User: The target is DNA endonuclease I-HmuI-like NUMOD-like domain-containing protein.

Target sequence: MRAVRKFTTGDNPICIAEYKSASEAARELGVKGISNIIKCCNGELEKAYGYNWEFVDQDMDYQVDDMQRVKTLQNEFYTNKKYKHIVPPFIINQYSINHTLMTQWRSVADACNALGLKSSPQVYDCLNGKVGCAHGYIWEYINQNSL

Starting minibinder: GLFEFMRSQVLQAFRRFEAKENPSAEDAEEALGYAIQFADAVYGSGERSPEALREAREYLERAKSYVEEVER

Predicted structure:
Amino acid sequence: MRAVRKFTTGDNPICIAEYKSASEAARELGVKGISNIIKCCNGELEKAYGYNWEFVDQDMDYQVDDMQRVKTLQNEFYTNKKYKHIVPPFIINQYSINHTLMTQWRSVADACNALGLKSSPQVYDCLNGKVGCAHGYIWEYINQNSL
Amino acid sequence: GLFEFMRSQVLQAFRRFEAKENPSAEDAEEALGYAIQFADAVYGSGERSPEALREAREYLERAKSYVEEVER
Repeated sequence: MRAVRKFTTGDNPICIAEYKSASEAARELGVKGISNIIKCCNGELEKAYGYNWEFVDQDMDYQVDDMQRVKTLQNEFYTNKKYKHIVPPFIINQYSINHTLMTQWRSVADACNALGLKSSPQVYDCLNGKVGCAHGYIWEYINQNSL
Repeated sequence: GLFEFMRSQVLQAFRRFEAKENPSAEDAEEALGYAIQFADAVYGSGERSPEALREAREYLERAKSYVEEVER
């Protein structure tokens, strides 16, 4: 969804509201359709429902930039020998369904790679307690300092 | 939930580092470890909202600055 901003008309427009979508804006105004708001945002209309309207497009560009930076920092951490000695504060225990400890992992990614698992979100759902098991195993975080 | 738990751990590690007048390399590395695990959870869980990615980035950047500080 694309957020929209509502402005006063005139020589010095003032932003008076922001909505998470044109649909939300239409709902708040009590109007049935979004097409006039969208046309105003696209520059096809000067105003809609007595206001000027603009899209807020920063979320997509922001997300892509942050994602790339996070991936760069993660890659540096896992590949740079400077950081090889850093022990993660929590390790991941893999148990059989009868709760017998099988393997301890430094990360979910390592476990998925070694076991040939394509889907890490299921493991995180288990670690978070949303499900009782994932991929046929029980997964738990273990605080290194509590061992 | 998972993000709230992980966030708490990151912020506590940051507070421990910042409370010390002469933090050690181990203190900085602990903070980095928590920040990395937060980022792993954001990325690996598939919940890559703009807010979660920005938060993960901010924690990684701050923890990296701690490492750089103790290396001087």

Expert: The structures and binding effects discussed here are computed predictions, not measurements.

User: Binder Arg54 touches target Tyr62 and forms a salt bridge with Asp66. Does R54D raise, lower or preserve binding?

Expert: It lowers predicted binding, so the start remains the working design. The new aspartate loses both interactions and sits near target Asp66, probably turning attraction into repulsion.

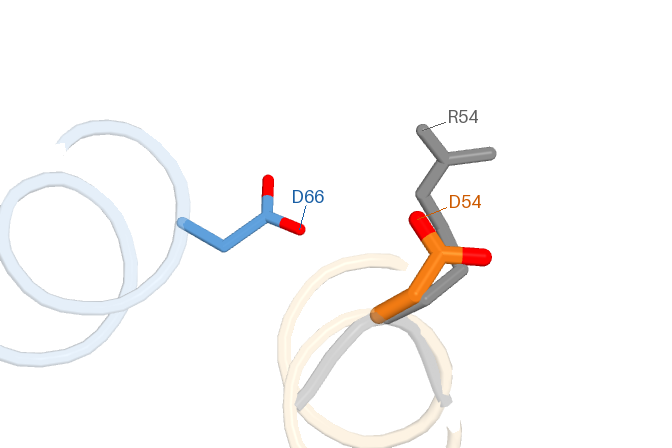
R54D beside target Asp66, with the old side chain gray, the new one orange and target residues blue. In every panel, a dashed line is a polar contact in that particular model; some don't hold up in repeat predictions, and the text doesn't count them.

User: Ile36, on the binder's second helix, rests against target Phe77 and Tyr78. Does I36M lose or gain affinity?

Expert: Neither, by prediction, and it is not kept. Methionine meets the same rings, suggesting that this patch accepts another sizeable hydrophobic side chain.

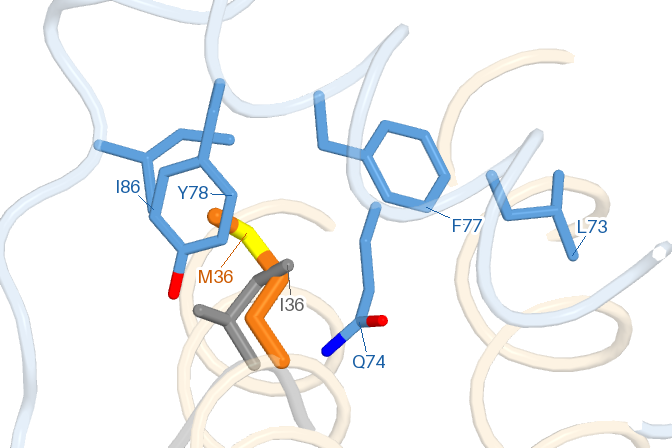
I36M with target Phe77 and Tyr78.

User: Binder Asp40 hydrogen-bonds to target Gln74 and Tyr78, while binder Glu71 pairs with target Lys82. Would D40N with E71R bind better or worse than the working design?

Expert: Far worse, as modelled. No reliable bound arrangement emerges. Losing either negative charge could upset those polar interactions, but the mutations cannot be judged separately.

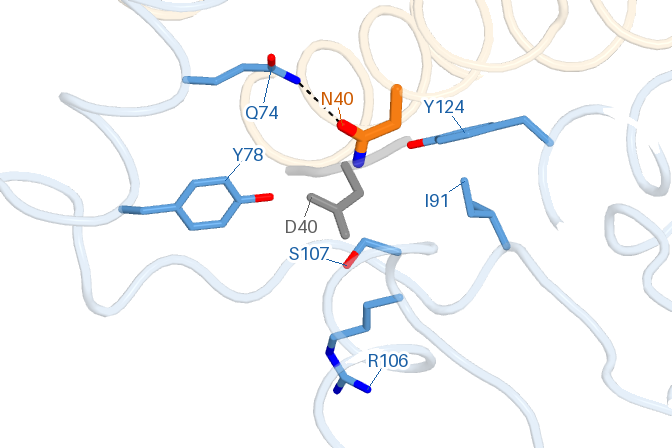
D40N with target Gln74, Tyr78 and Tyr124.

User: Binder Glu29 hydrogen-bonds to His85 and touches Ile86 in a target loop. Would E29V hurt the binder's grip?

Expert: Yes, it is expected to weaken binding. The binder's placement is uncertain, but valine may be too short and nonpolar for this loop.

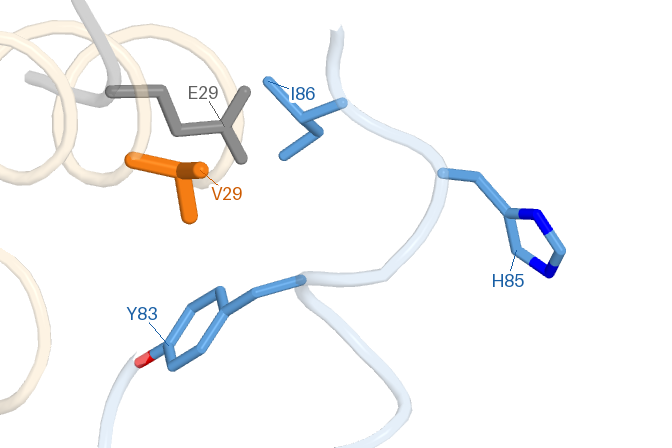
E29V with target Tyr83, His85 and Ile86.

User: Lys64, on the binder's third helix, pairs with target Glu76 but lies near the like-charged Arg69. Could K64L, with E29K at that loop contact, boost affinity?

Expert: No, predicted binding stays level, and neither is kept. Binder Leu64 settles against target Leu73 and Tyr83, while binder Lys29 retains target Ile86 but loses His85. A gain may offset a loss, or both mutations may be neutral.

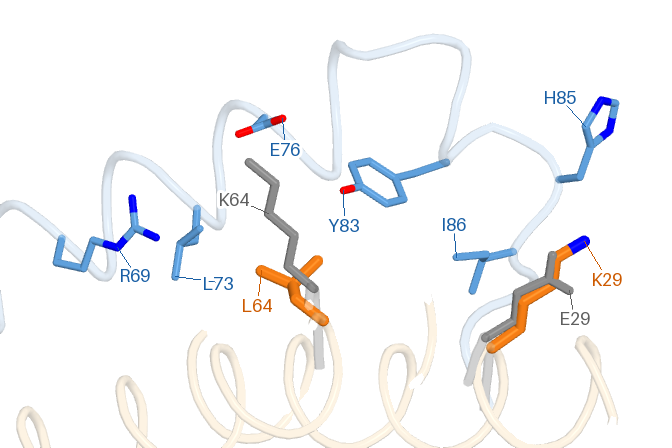
K64L and E29K with target Leu73, Tyr83, His85 and Ile86.

User: Binder Tyr43 lies against target Met67 and Lys71. Does Y43W, with D40F at the position bonding to target Gln74 and Tyr78, raise, lower or preserve binding?

Expert: It lowers computed binding. There is no dependable pose to inspect. Phenylalanine cannot make aspartate's side-chain hydrogen bonds, and either larger residue could crowd the interface.

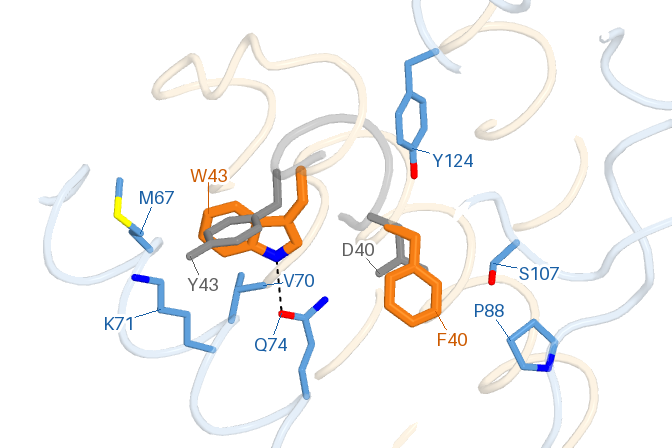
Y43W and D40F with target Met67, Lys71 and Gln74.

User: Binder Tyr34 touches target Pro89 and Phe90, and binder Arg57 forms salt bridges with target Asp65 and Asp66. Does Y34F with R57L lose or gain affinity?

Expert: It loses predicted affinity. The phenylalanine keeps the same partners, while the leucine touches target Asp66, Arg69 and Val70. The missing salt bridges are a plausible cause, though this candidate does not isolate them.

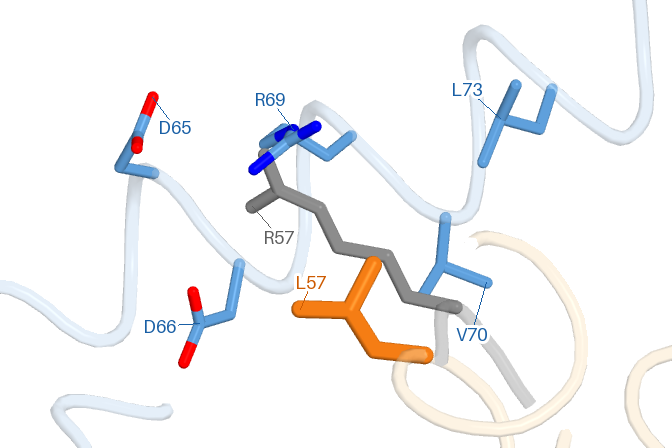
R57L with target Asp65, Asp66, Arg69 and Val70.

User: Binder Glu30 has no consistent target contact, and binder Lys64 still sits by target Glu76 and Arg69. Would E30L with K64M bind better or worse?

Expert: Better, by prediction, and both enter the working design. Binder Leu30 reaches target Asn145, and binder Met64 nestles among target Leu73, Glu76, Phe77 and Tyr83. Added packing and less repulsion may outweigh the lost salt bridge, but neither mutation can take the credit alone.

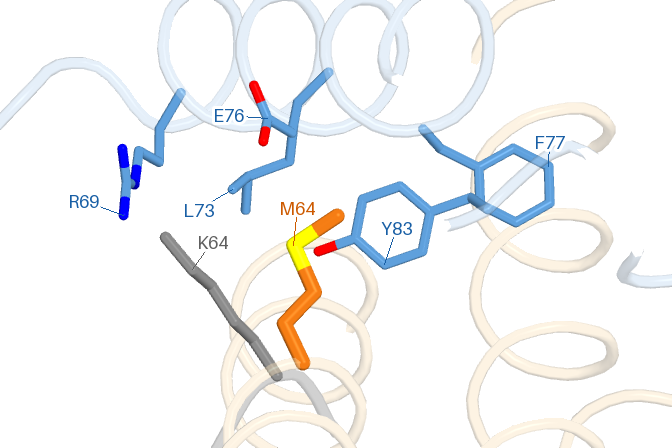
K64M with target Leu73, Glu76, Phe77 and Tyr83.

User: Binder Leu32 contacts target Phe77 and Tyr83, and binder Ile36 contacts target Gln74, Phe77 and Tyr78. Would L32Q with I36T hurt the grip?

Expert: Yes, modelled binding weakens greatly. Both new residues keep those neighbors, but polar groups probably suit this aromatic patch poorly. Binder Glu29 also loses its hold on target His85.

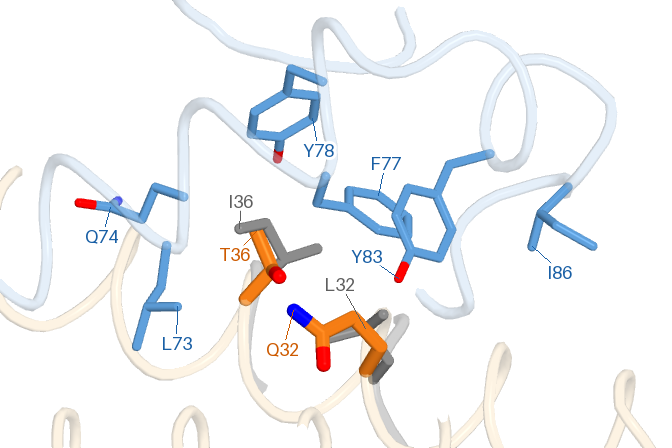
I36T and L32Q with target Phe77, Tyr78 and Tyr83.

User: Does Y43S, removing the binder ring beside target Met67 and Lys71, raise, lower or preserve binding?

Expert: It preserves predicted binding and is not adopted. Serine hydrogen-bonds to target Gln74, perhaps making up for the lost packing.

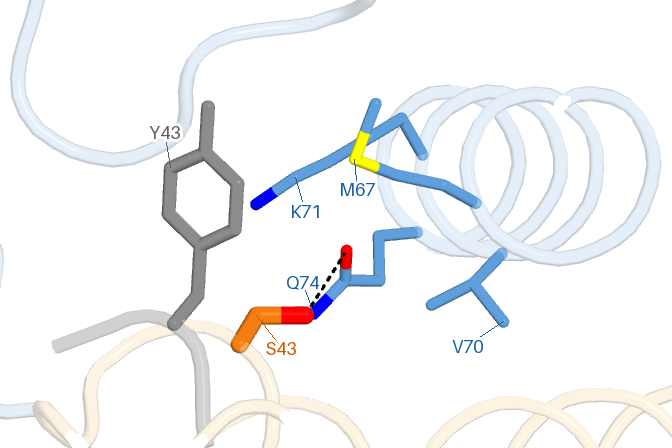
Y43S with target Met67, Lys71 and Gln74.

User: The backbone of binder Gly44 hydrogen-bonds to target Ser120. Does G44K lose or gain affinity?

Expert: It is expected to lose affinity. Lysine leans on target Tyr124, but the backbone bond disappears, suggesting that glycine's small size permits a close approach.

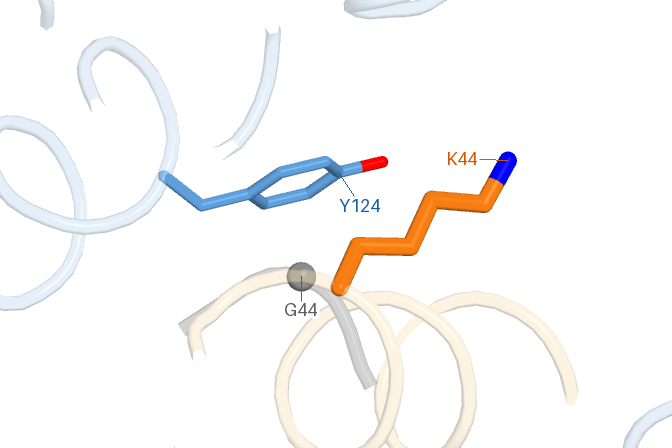
G44K with target Tyr124.

User: In the working design, binder Tyr34 hydrogen-bonds to target Asn143 besides touching Pro89 and Phe90. Would Y34F alone bind better or worse?

Expert: About the same, as computed, so tyrosine stays. The hydrogen bond goes but the ring contacts persist, so the hydroxyl seems dispensable. This points to R57L in the earlier pair, although the working design has since changed.

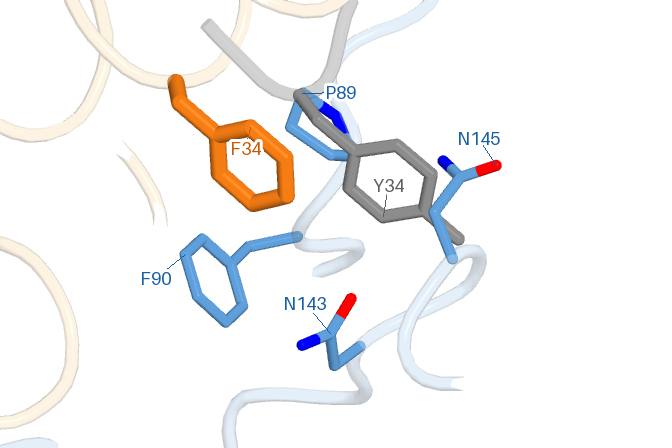
Y34F with target Pro89, Phe90 and Asn143.

User: Binder Glu29 still bonds to target His85 and touches Ile86. Would E29H hurt the grip?

Expert: No, predicted binding holds steady, and glutamate stays. Histidine keeps both interactions. With lysine also tolerated in a pair and valine disfavored, reach and polarity seem more important here than negative charge.

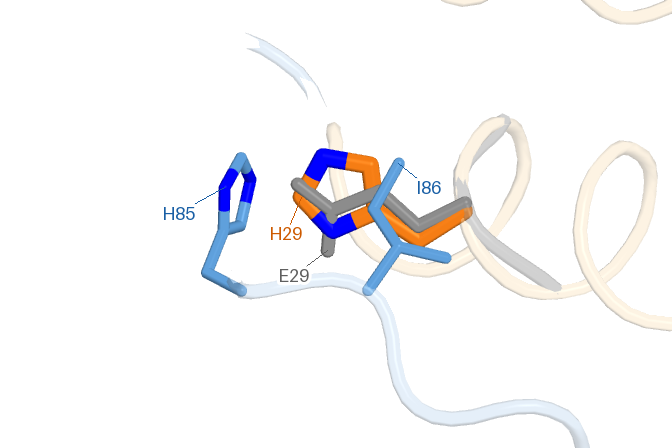
E29H with target His85 and Ile86.

User: Gln9, on the binder's first helix, touches target Phe90. Could Q9F boost affinity?

Expert: Yes, it boosts modelled binding and joins the working design. The ring contacts both Phe90 and Leu147 of the target, and binder Gln12 and Leu30 now meet that leucine too. Covering more hydrophobic surface is the likely benefit.

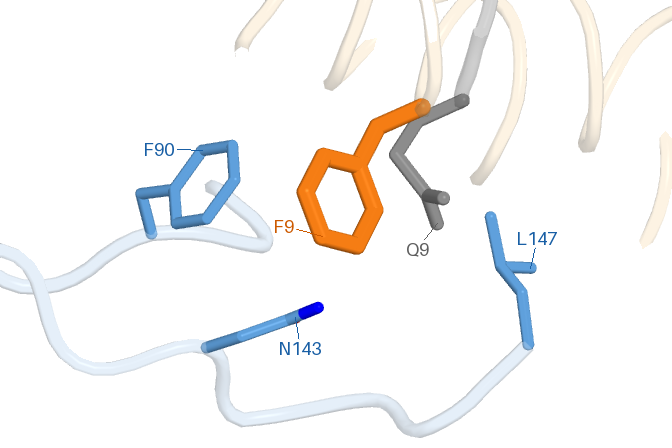
Q9F with target Phe90, Asn143 and Leu147.

User: Binder Gly33 only grazes target Pro89, while binder Arg57 pairs with target Asp66 and touches Arg69. Does G33A with R57A raise, lower or preserve binding?

Expert: It lowers predicted binding. Binder Ala33 presses against target Pro89, and binder Ala57 retains only target Arg69. The lost salt bridge may matter, but either mutation could be responsible.

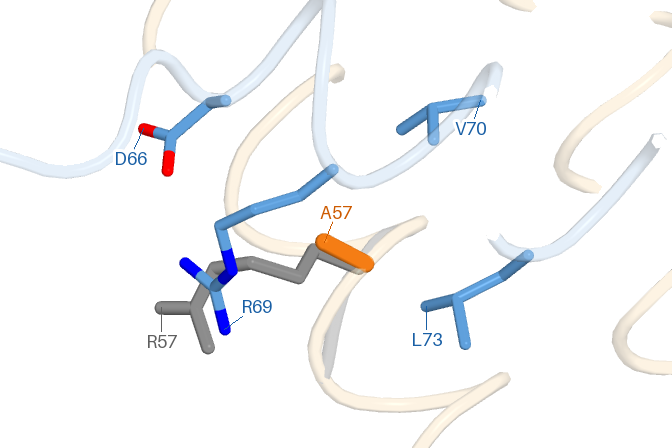
R57A with target Asp66 and Arg69.

User: Would G33A alone, at that light contact with target Pro89, bind better or worse?

Expert: Its computed binding is worse. Alanine again meets the proline, while binder Gln37 loses target Pro88 and binder Leu2 loses target Tyr124. The added methyl may nudge the binder out of place, so the preceding loss need not come from R57A.

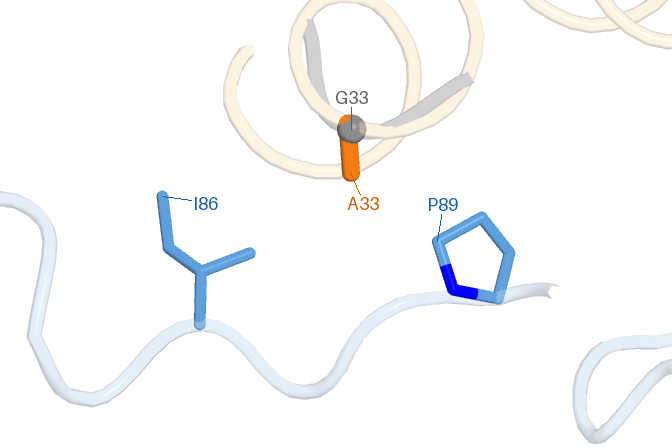
G33A with target Ile86 and Pro89.

User: Which design is best overall?

Expert: The one carrying Q9F, E30L and K64M, which has a confidently modelled interface and is predicted to bind far better than the start.

Final sequence: GLFEFMRSFVLQAFRRFEAKENPSAEDAELALGYAIQFADAVYGSGERSPEALREAREYLERAMSYVEEVER

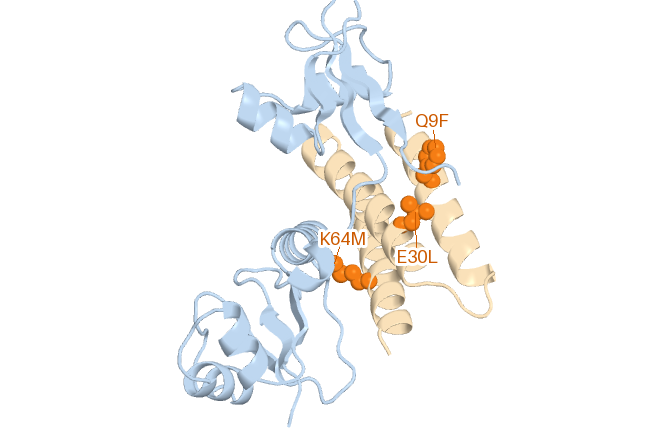
The final complex, with the target pale blue, the binder pale orange and the side chains from Q9F, E30L and K64M as orange spheres.

User: What does this target want from a binder?

Expert: The predictions favor hydrophobic coverage. Binder Leu32 and Ile36 cover target Phe77, Tyr78 and Tyr83, with methionine also acceptable at 36. Aromatic rings at binder positions 9 and 34 suit target Phe90 and Leu147. Binder Leu30 and Met64 extend the packing, though they are supported only as a pair.

Among polar contacts, they favor keeping binder Asp40 by target Gln74 and Tyr78, and a polar residue with reach at binder position 29 by target His85. Binder Arg57, facing target Asp66, is probably worth retaining, while binder position 43 tolerates serine.

They disfavor an acid at binder position 54, making positions 32 and 36 polar together, and adding bulk at binder Gly33 or Gly44, where the target seems to need a close approach.